Biochemist: The site on the DUF2508 family protein from Dielma fastidiosa mixes greasy and aromatic side chains with charged ones along its helices. How does a minibinder cover the former while satisfying the latter?

The target is MNDEKKIQALTEQMDLIRMAIEAAYETSDKQTTRVDYLYAELAQHADYQRLAKEHTALMVQQFKEKRNLNV

The starting binder is DIEEIEERLIDLAIDAAIEYYRAIKKEIESNKVSPDKIASDIFLLRFILEFLIEEIAPKISPETREKATRIANIVIKDLERPLREAEERQRR

Here is the predicted structure of the unmutated complex.
Amino acid sequence: MNDEKKIQALTEQMDLIRMAIEAAYETSDKQTTRVDYLYAELAQHADYQRLAKEHTALMVQQFKEKRNLNV
Amino acid sequence: DIEEIEERLIDLAIDAAIEYYRAIKKEIESNKVSPDKIASDIFLLRFILEFLIEEIAPKISPETREKATRIANIVIKDLERPLREAEERQRR
């Protein structure tokens, strides 16, 4: 699987998590705004954070390759 | 040359940050993307900026790391007001 396909798969998984949090907000008591609720949930969501770190690592590797950085 | 390598890594981090910042700004200006999706993209940008700073941290001075962190916070903060304004315009 090339890096572009890996990045897309990670994005899809992260989107599913975001959408589940959005659905949970709709049934919540809405003590915060939708955006603040999402931020709070993502900040403590271990699976999302793991996926985000993997996604970021691939994106940075892609940038390094495009810039011919040999460090 | 260590200093030259440090400059190239910092330039990479800046280029990546600008690319994602511009992409998010286009999302906001288009009004075609939900505020929730925009918010998650900004949250991801925080991870990207933190990762880039941590990637180069062993190779740069503590002062430069603090400056990069302050710049990252400014970039994120600059997106929050337009996000909130977009949220108000697209409230369901």

Structural biologist: Every structure and outcome here is a computational prediction, and none comes from an assay. Each mutant changes the binder and is compared with the running best, initially the starting design.

Biochemist: Take Arg8 to Lys, Ala39 to Leu and Phe43 to Glu.

Structural biologist: Arg8 grazes target Asn68 and Leu69, Ala39 rests on target Val35 and Tyr39, and Phe43 nestles among target Tyr39, Leu42, Ala43 and Tyr48. Predicted affinity falls sharply, and no reliable pose emerges. Burying a carboxylate in that hydrophobic patch is a plausible cause, though not isolated.

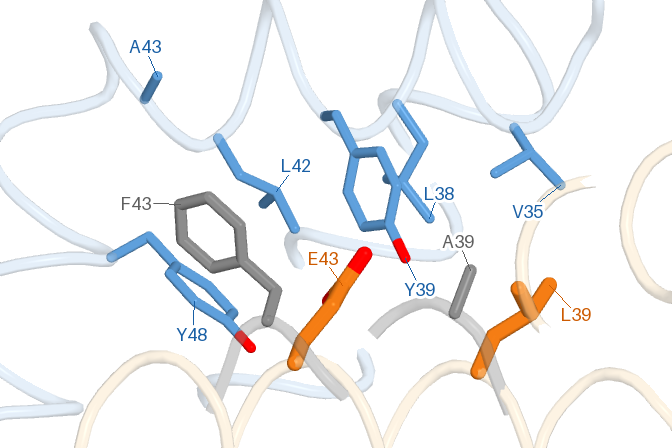
Phe43 to Glu and Ala39 to Leu, overlaid on the earlier pose near target Val35, Tyr39 and Tyr48, with old side chains gray, new ones orange and target residues blue. Only one of the repeated predictions is pictured each time, with dashes for its possible hydrogen bonds; the description keeps to bonds found in a majority of the models.

Biochemist: What about Leu12 to Asp, Tyr20 to Phe and Leu52 to Ile?

Structural biologist: These touch target Phe63 and Lys64, Met59, and Val60, respectively. Computed binding holds level. Asp12 pairs with target Arg67, Phe20 keeps Met59, and Ile52 loses Val60, so a new salt bridge may offset lost packing.

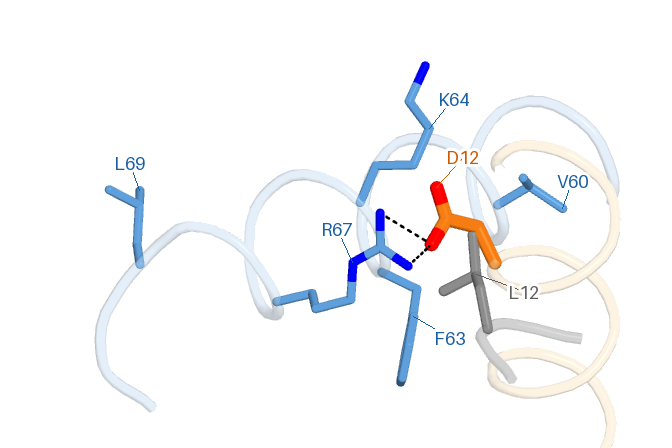
Leu12 to Asp near target Phe63, Lys64 and Arg67.

Biochemist: And Asp15 to Glu, Asp36 to Ser and Ser40 to Ala?

Structural biologist: Asp15 pairs with target Arg67. Asp36 pairs with target Arg34 but sits close to the target's negative Glu22, and Ser40 lies against target Arg18. Predicted affinity rises greatly, making this the running best. Ser36 and Ala40 keep those neighbors, while Glu15 merely brushes target Phe63. Relieving repulsion from Glu22 is a likely contributor.

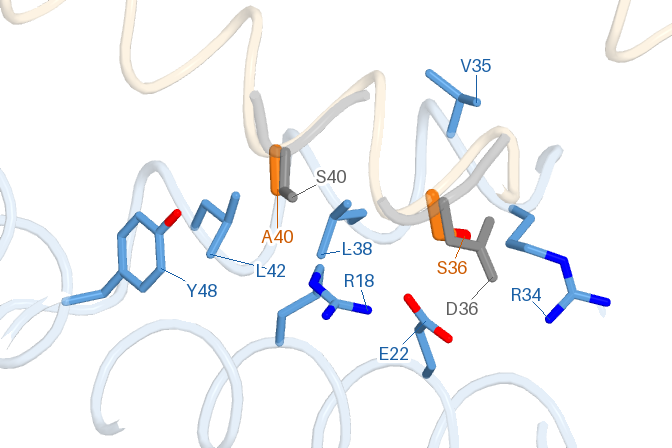
Asp36 to Ser and Ser40 to Ala near target Arg18, Glu22 and Arg34.

Biochemist: How about Glu15 to Leu, Glu19 to Met, Ile42 to Glu and Leu52 to Glu?

Structural biologist: Glu15 and Ile42 skim target Phe63 and Tyr39, Glu19 pairs with target Arg67, and Leu52 covers target Val60. The predicted effect is strongly negative, with no dependable pose. Removing acids near Arg67 and putting charge beside hydrophobic groups could both hurt.

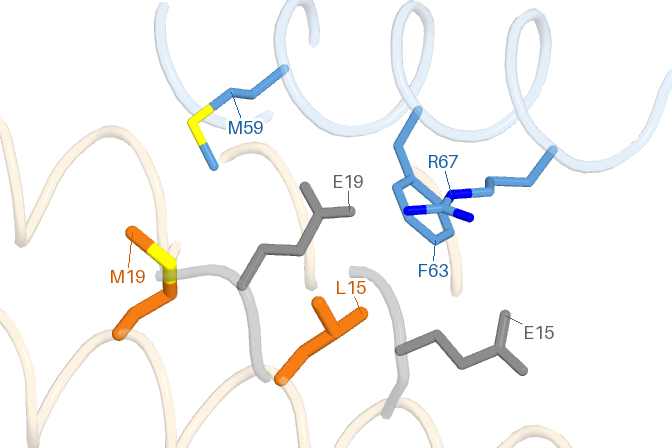
Glu15 to Leu and Glu19 to Met, overlaid on the earlier pose near target Phe63 and Arg67.

Biochemist: Consider Ile18 to Lys, Phe51 to Tyr and Ala86 to Arg.

Structural biologist: Only Phe51 has steady contacts, with target Thr56, Ala57 and Val60. Predicted affinity is essentially unchanged. Tyr51 keeps them, suggesting room for a hydroxyl, and the new basic residues find no partner.

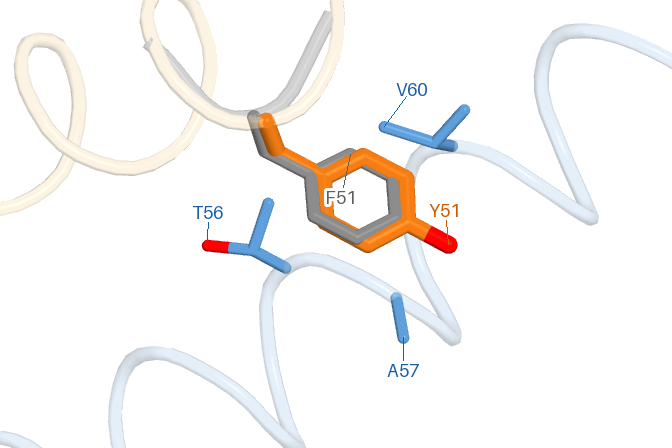
Phe51 to Tyr beside target Thr56, Ala57 and Val60.

Biochemist: What does Leu44 to His do alone?

Structural biologist: Leu44 sits against target Met14 and Ala52. Computed binding stays about the same. His44 keeps both and hydrogen-bonds to target His55, Thr56 and the Ala52 backbone. Those bonds may only repay the cost of stripping water from a polar ring.

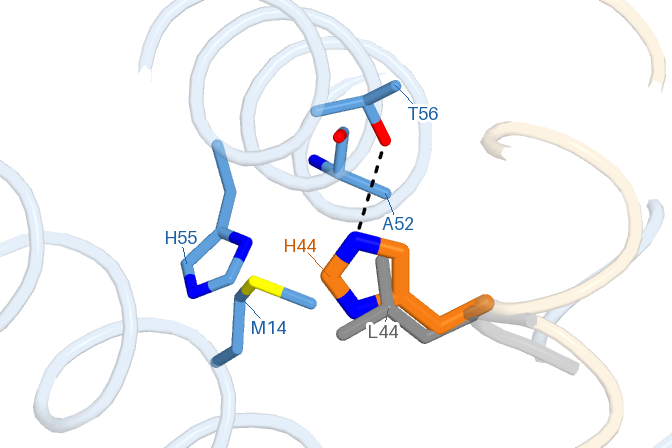
Leu44 to His among target Met14, Ala52, His55 and Thr56.

Biochemist: And Leu12 to Phe, Glu19 to Arg and Glu87 to Lys?

Structural biologist: Leu12 grazes target Phe63, Glu19 pairs with target Arg67, and Glu87 hydrogen-bonds to the target backbone at Arg34 and Val35. Predicted affinity falls. Phe12 reaches target Lys64, Arg67 and Asn68, but the charge reversals remove the salt bridge and backbone bonds, and binder Arg84 loses target Asp36. The polar losses probably outweigh the added packing.

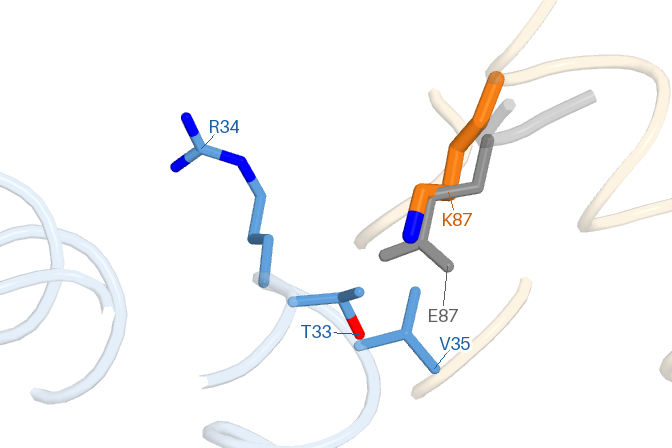
Glu87 to Lys near target Thr33, Arg34 and Val35.

Biochemist: What of Leu12 to Phe, Glu15 to Tyr, Phe51 to Trp and Leu83 to Arg?

Structural biologist: Leu12 and Glu15 brush target Phe63, Phe51 covers target Thr56, Ala57 and Val60, and Leu83 meets target Val35. Computed binding goes down. Phe12 and Tyr15 settle on Phe63 and Arg83 keeps Val35, but Trp51 leaves Ala57 and Val60 for target Lys53. Salt bridges to target Lys64 and Asp36 vanish, perhaps because the bulkier groups shift the binder.

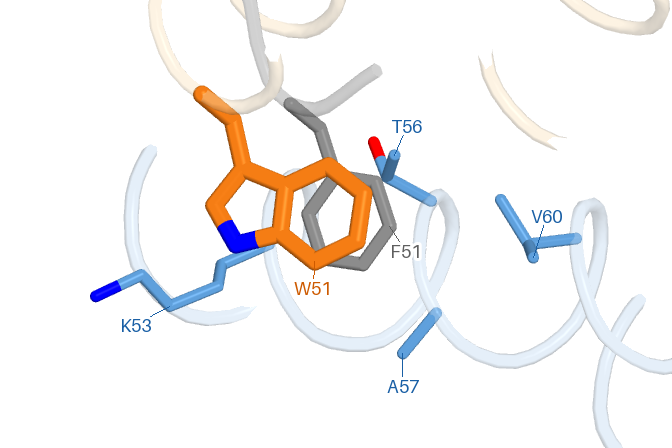
Phe51 to Trp near target Lys53, Thr56, Ala57 and Val60.

Biochemist: Now Phe47 to Ile, Phe51 to Tyr and Glu80 to Asp.

Structural biologist: Phe47 touches target Gln49, Ala52 and Lys53, Phe51 has its usual partners, and Glu80 hydrogen-bonds to target Tyr39. The predicted effect is positive, and this becomes the running best. Tyr51 keeps its contacts, Asp80 loses its bond, and Ile47 cedes Gln49 to binder Phe43. The smaller isoleucine may let the helix seat better, though its contribution is not isolated.

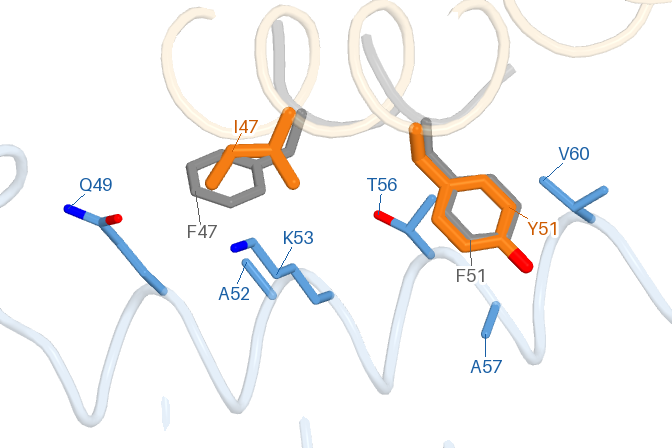
Phe47 to Ile and Phe51 to Tyr along target Gln49, Ala52, Thr56 and Val60.

Biochemist: What about Ala39 to Leu by itself?

Structural biologist: Ala39 rests on target Val35 and Tyr39. Predicted affinity falls. Leu39 adds target Leu38, but binder Ala40 loses target Arg18, suggesting that the larger side chain props the helices apart.

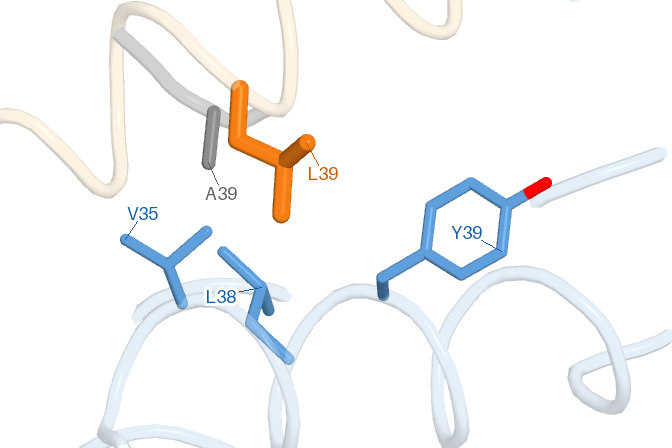
Ala39 to Leu beside target Val35, Leu38 and Tyr39.

Biochemist: And Arg8 to Glu, Phe43 to Ser, Leu52 to Gln and Glu55 to Ile?

Structural biologist: Arg8 has no steady partner, Phe43 fills its hydrophobic patch, Leu52 covers target Val60, and Glu55 pairs with target Lys64. The predicted effect is negative. Gln52 keeps Val60, but Ser43 hardly reaches target Tyr39 and Leu42, while Glu8 and Ile55 engage nothing. The vacated patch and lost salt bridge are likely costs.

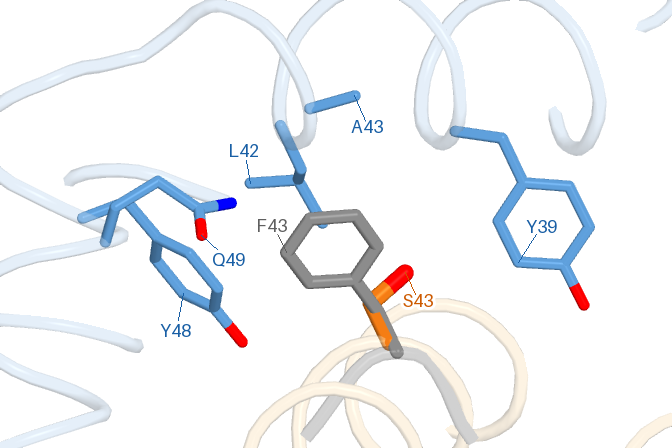
Phe43 to Ser near target Tyr39, Leu42 and Tyr48.

Biochemist: How does Ala16 to Phe fare?

Structural biologist: Ala16 touches target Phe63. Computed binding shows no clear change. Phe16 also reaches target Met59 and Val60, but binder Ile48 loses Met59, so one contact may simply replace another.

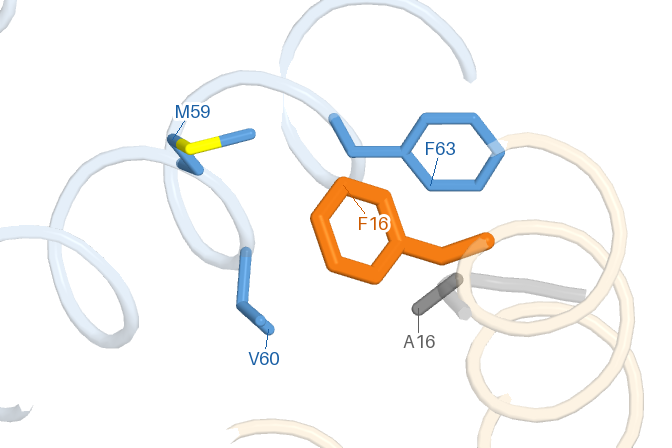
Ala16 to Phe beside target Met59, Val60 and Phe63.

Biochemist: Take Glu15 to Gly, Lys37 to Met, Ala39 to Gly and Ile48 to Tyr.

Structural biologist: In this model Glu15 pairs with target Arg67. Lys37 lies on target Arg18, Ala39 on target Val35 and Tyr39, and Ile48 on target Thr56 and Met59. Computed binding goes down steeply. Met37 keeps Arg18 and Tyr48 trades Met59 for target Val60, while the glycines give up the salt bridge and close packing. Glycine may also destabilize both helices.

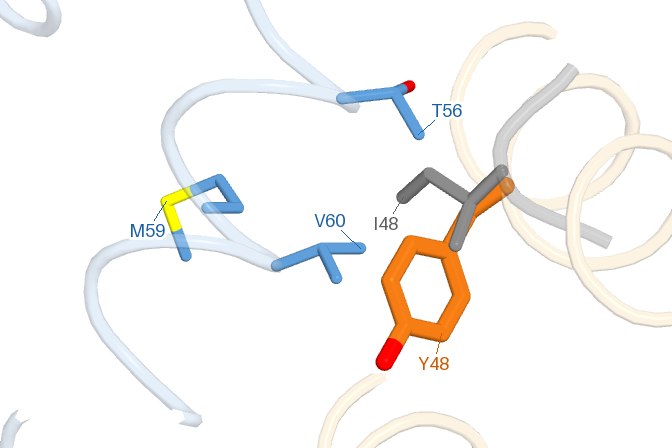
Ile48 to Tyr near target Thr56, Met59 and Val60.

Biochemist: What about Ile2 to Phe, Ile5 to Lys, Ala16 to Phe and Val75 to Leu?

Structural biologist: Only Ala16 has a steady target partner, Phe63. Predicted affinity rises, giving a new running best. Phe16 again spans target Met59, Val60 and Phe63, and the others make no lasting contact. Since Phe16 alone is neutral, the contacts do not explain the gain.

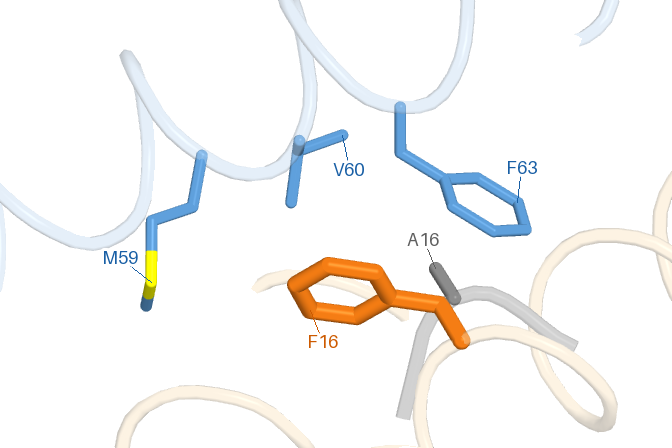
Ala16 to Phe against target Met59, Val60 and Phe63.

Biochemist: And Leu12 to Gln, Phe16 to Gln, Ile48 to Met and Glu87 to Asp?

Structural biologist: Leu12 touches target Phe63 and Lys64, Phe16 spans its patch, Ile48 meets target Thr56, and Glu87 bonds to the target backbone. Down goes computed binding. Met48 keeps Thr56, but the glutamines retain only Phe63, and Asp87 loses the backbone bonds, probably for lack of reach. Salt bridges to target Lys64 and Arg67 also disappear.

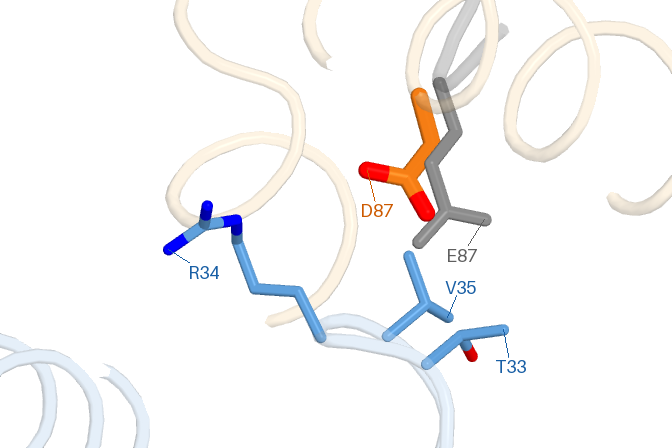
Glu87 to Asp near target Arg34 and Val35.

Biochemist: Consider Phe16 to Leu, Ser34 to Arg and Ala40 to Trp.

Structural biologist: Phe16 covers target Met59, Val60 and Phe63, Ser34 skims target Glu22, and Ala40 meets target Arg18. The predicted effect is negative. Leu16 makes only glancing contacts and Arg34 none. Trp40 adds target Ile21, Leu38, Leu42, Tyr48 and a hydrogen bond to Glu22, but binder Ser36, Lys37 and Phe43 each lose a partner, suggesting crowding.

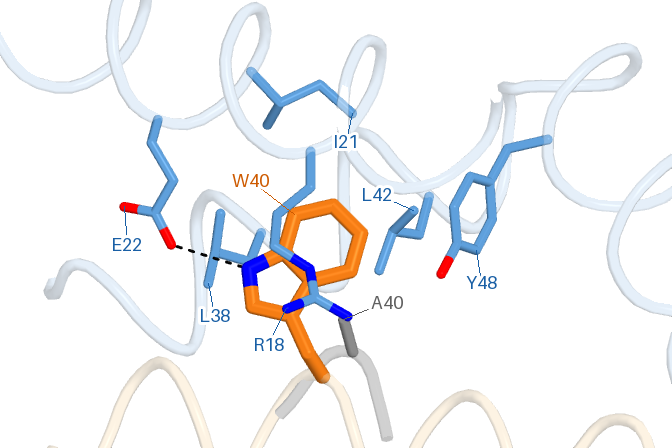
Ala40 to Trp among target Arg18, Glu22, Leu38 and Tyr48.

Biochemist: What of Ser36 to Ile, Leu44 to Tyr and Arg84 to Lys?

Structural biologist: Ser36 lies by target Glu22 and Arg34, Leu44 touches target Met14 and Ala52, and Arg84 covers target Val35 while pairing with target Asp36. Predicted affinity falls heavily. Ile36 adds target Leu38 and Tyr44 hydrogen-bonds to target His55 and Thr56, but Lys84 loses both partners, and contacts with target Val60 and Lys64 break. Added bulk and the missing arginine could share the blame.

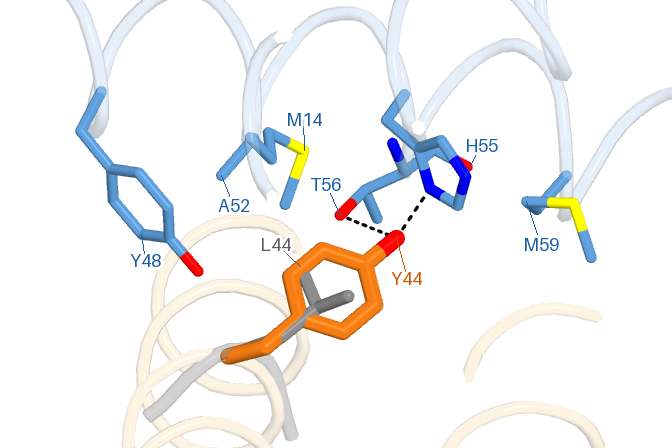
Leu44 to Tyr near target Met14, Ala52, His55 and Thr56.

Biochemist: And Lys59 to Tyr?

Structural biologist: Lys59 has no steady target contact. Computed binding goes up, so this becomes the running best. Tyr59 has none either, although binder Glu19 now lies against target Phe63. Any benefit seems indirect, and the contacts leave it unexplained.

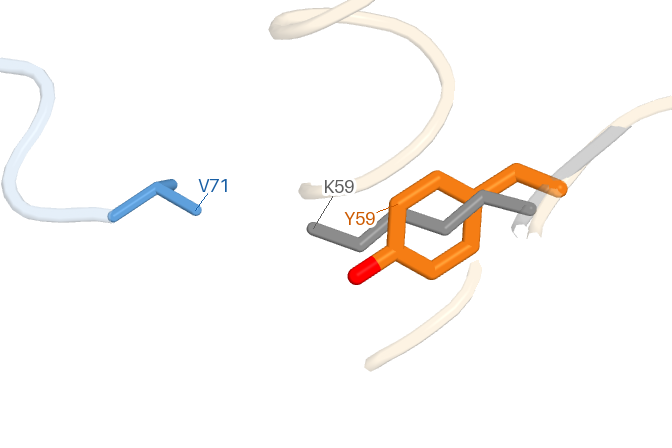
Lys59 to Tyr with target Val71.

Biochemist: Which design comes out best overall?

Structural biologist: That one, with a confidently modelled interface and predicted affinity far above the start. It carries Phe2, Lys5, Glu15, Phe16, Ser36, Ala40, Ile47, Tyr51, Tyr59, Leu75 and Asp80.

Its sequence is DFEEKEERLIDLAIEFAIEYYRAIKKEIESNKVSPSKIAADIFLLRIILEYLIEEIAPYISPETREKATRIANILIKDLDRPLREAEERQRR

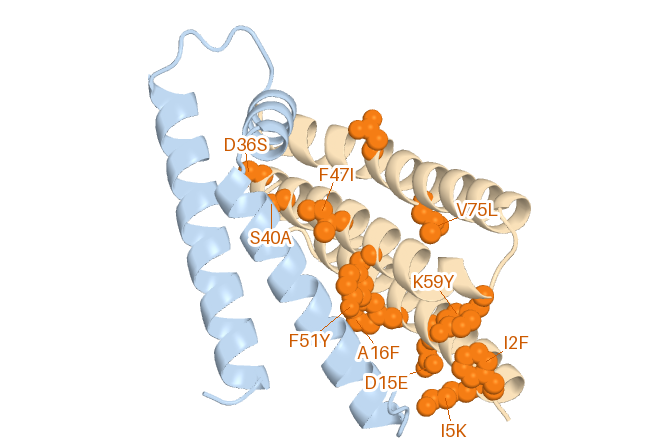
The final complex, with the target pale blue, the binder pale orange and side chains that differ from the start as orange spheres.

Biochemist: So what does this target want from a binder?

Structural biologist: The predictions favor a hydrophobic strip on the binder's second helix: aromatic Phe43 against target Tyr39, Leu42 and Tyr48, then Leu44, Ile47, Ile48, Tyr51 and Leu52 along target Ala52 to Val60. Leu12 and Phe16 cover target Phe63. Where the helices approach closely, they favor small residues: alanine at binder positions 39 and 40, and uncharged Ser36 beside target Glu22.

Around that core, they favor binder Glu15 and Glu19 for target Arg67, Glu55 for target Lys64, Arg84 for target Asp36, and Glu87 for the backbone at target Val35. Although most of the evidence comes from combined mutations, they disfavor polar replacements for Phe43, bulk at 39 or 40, helical glycines, and reversing or shortening the charged side chains that hold the rim.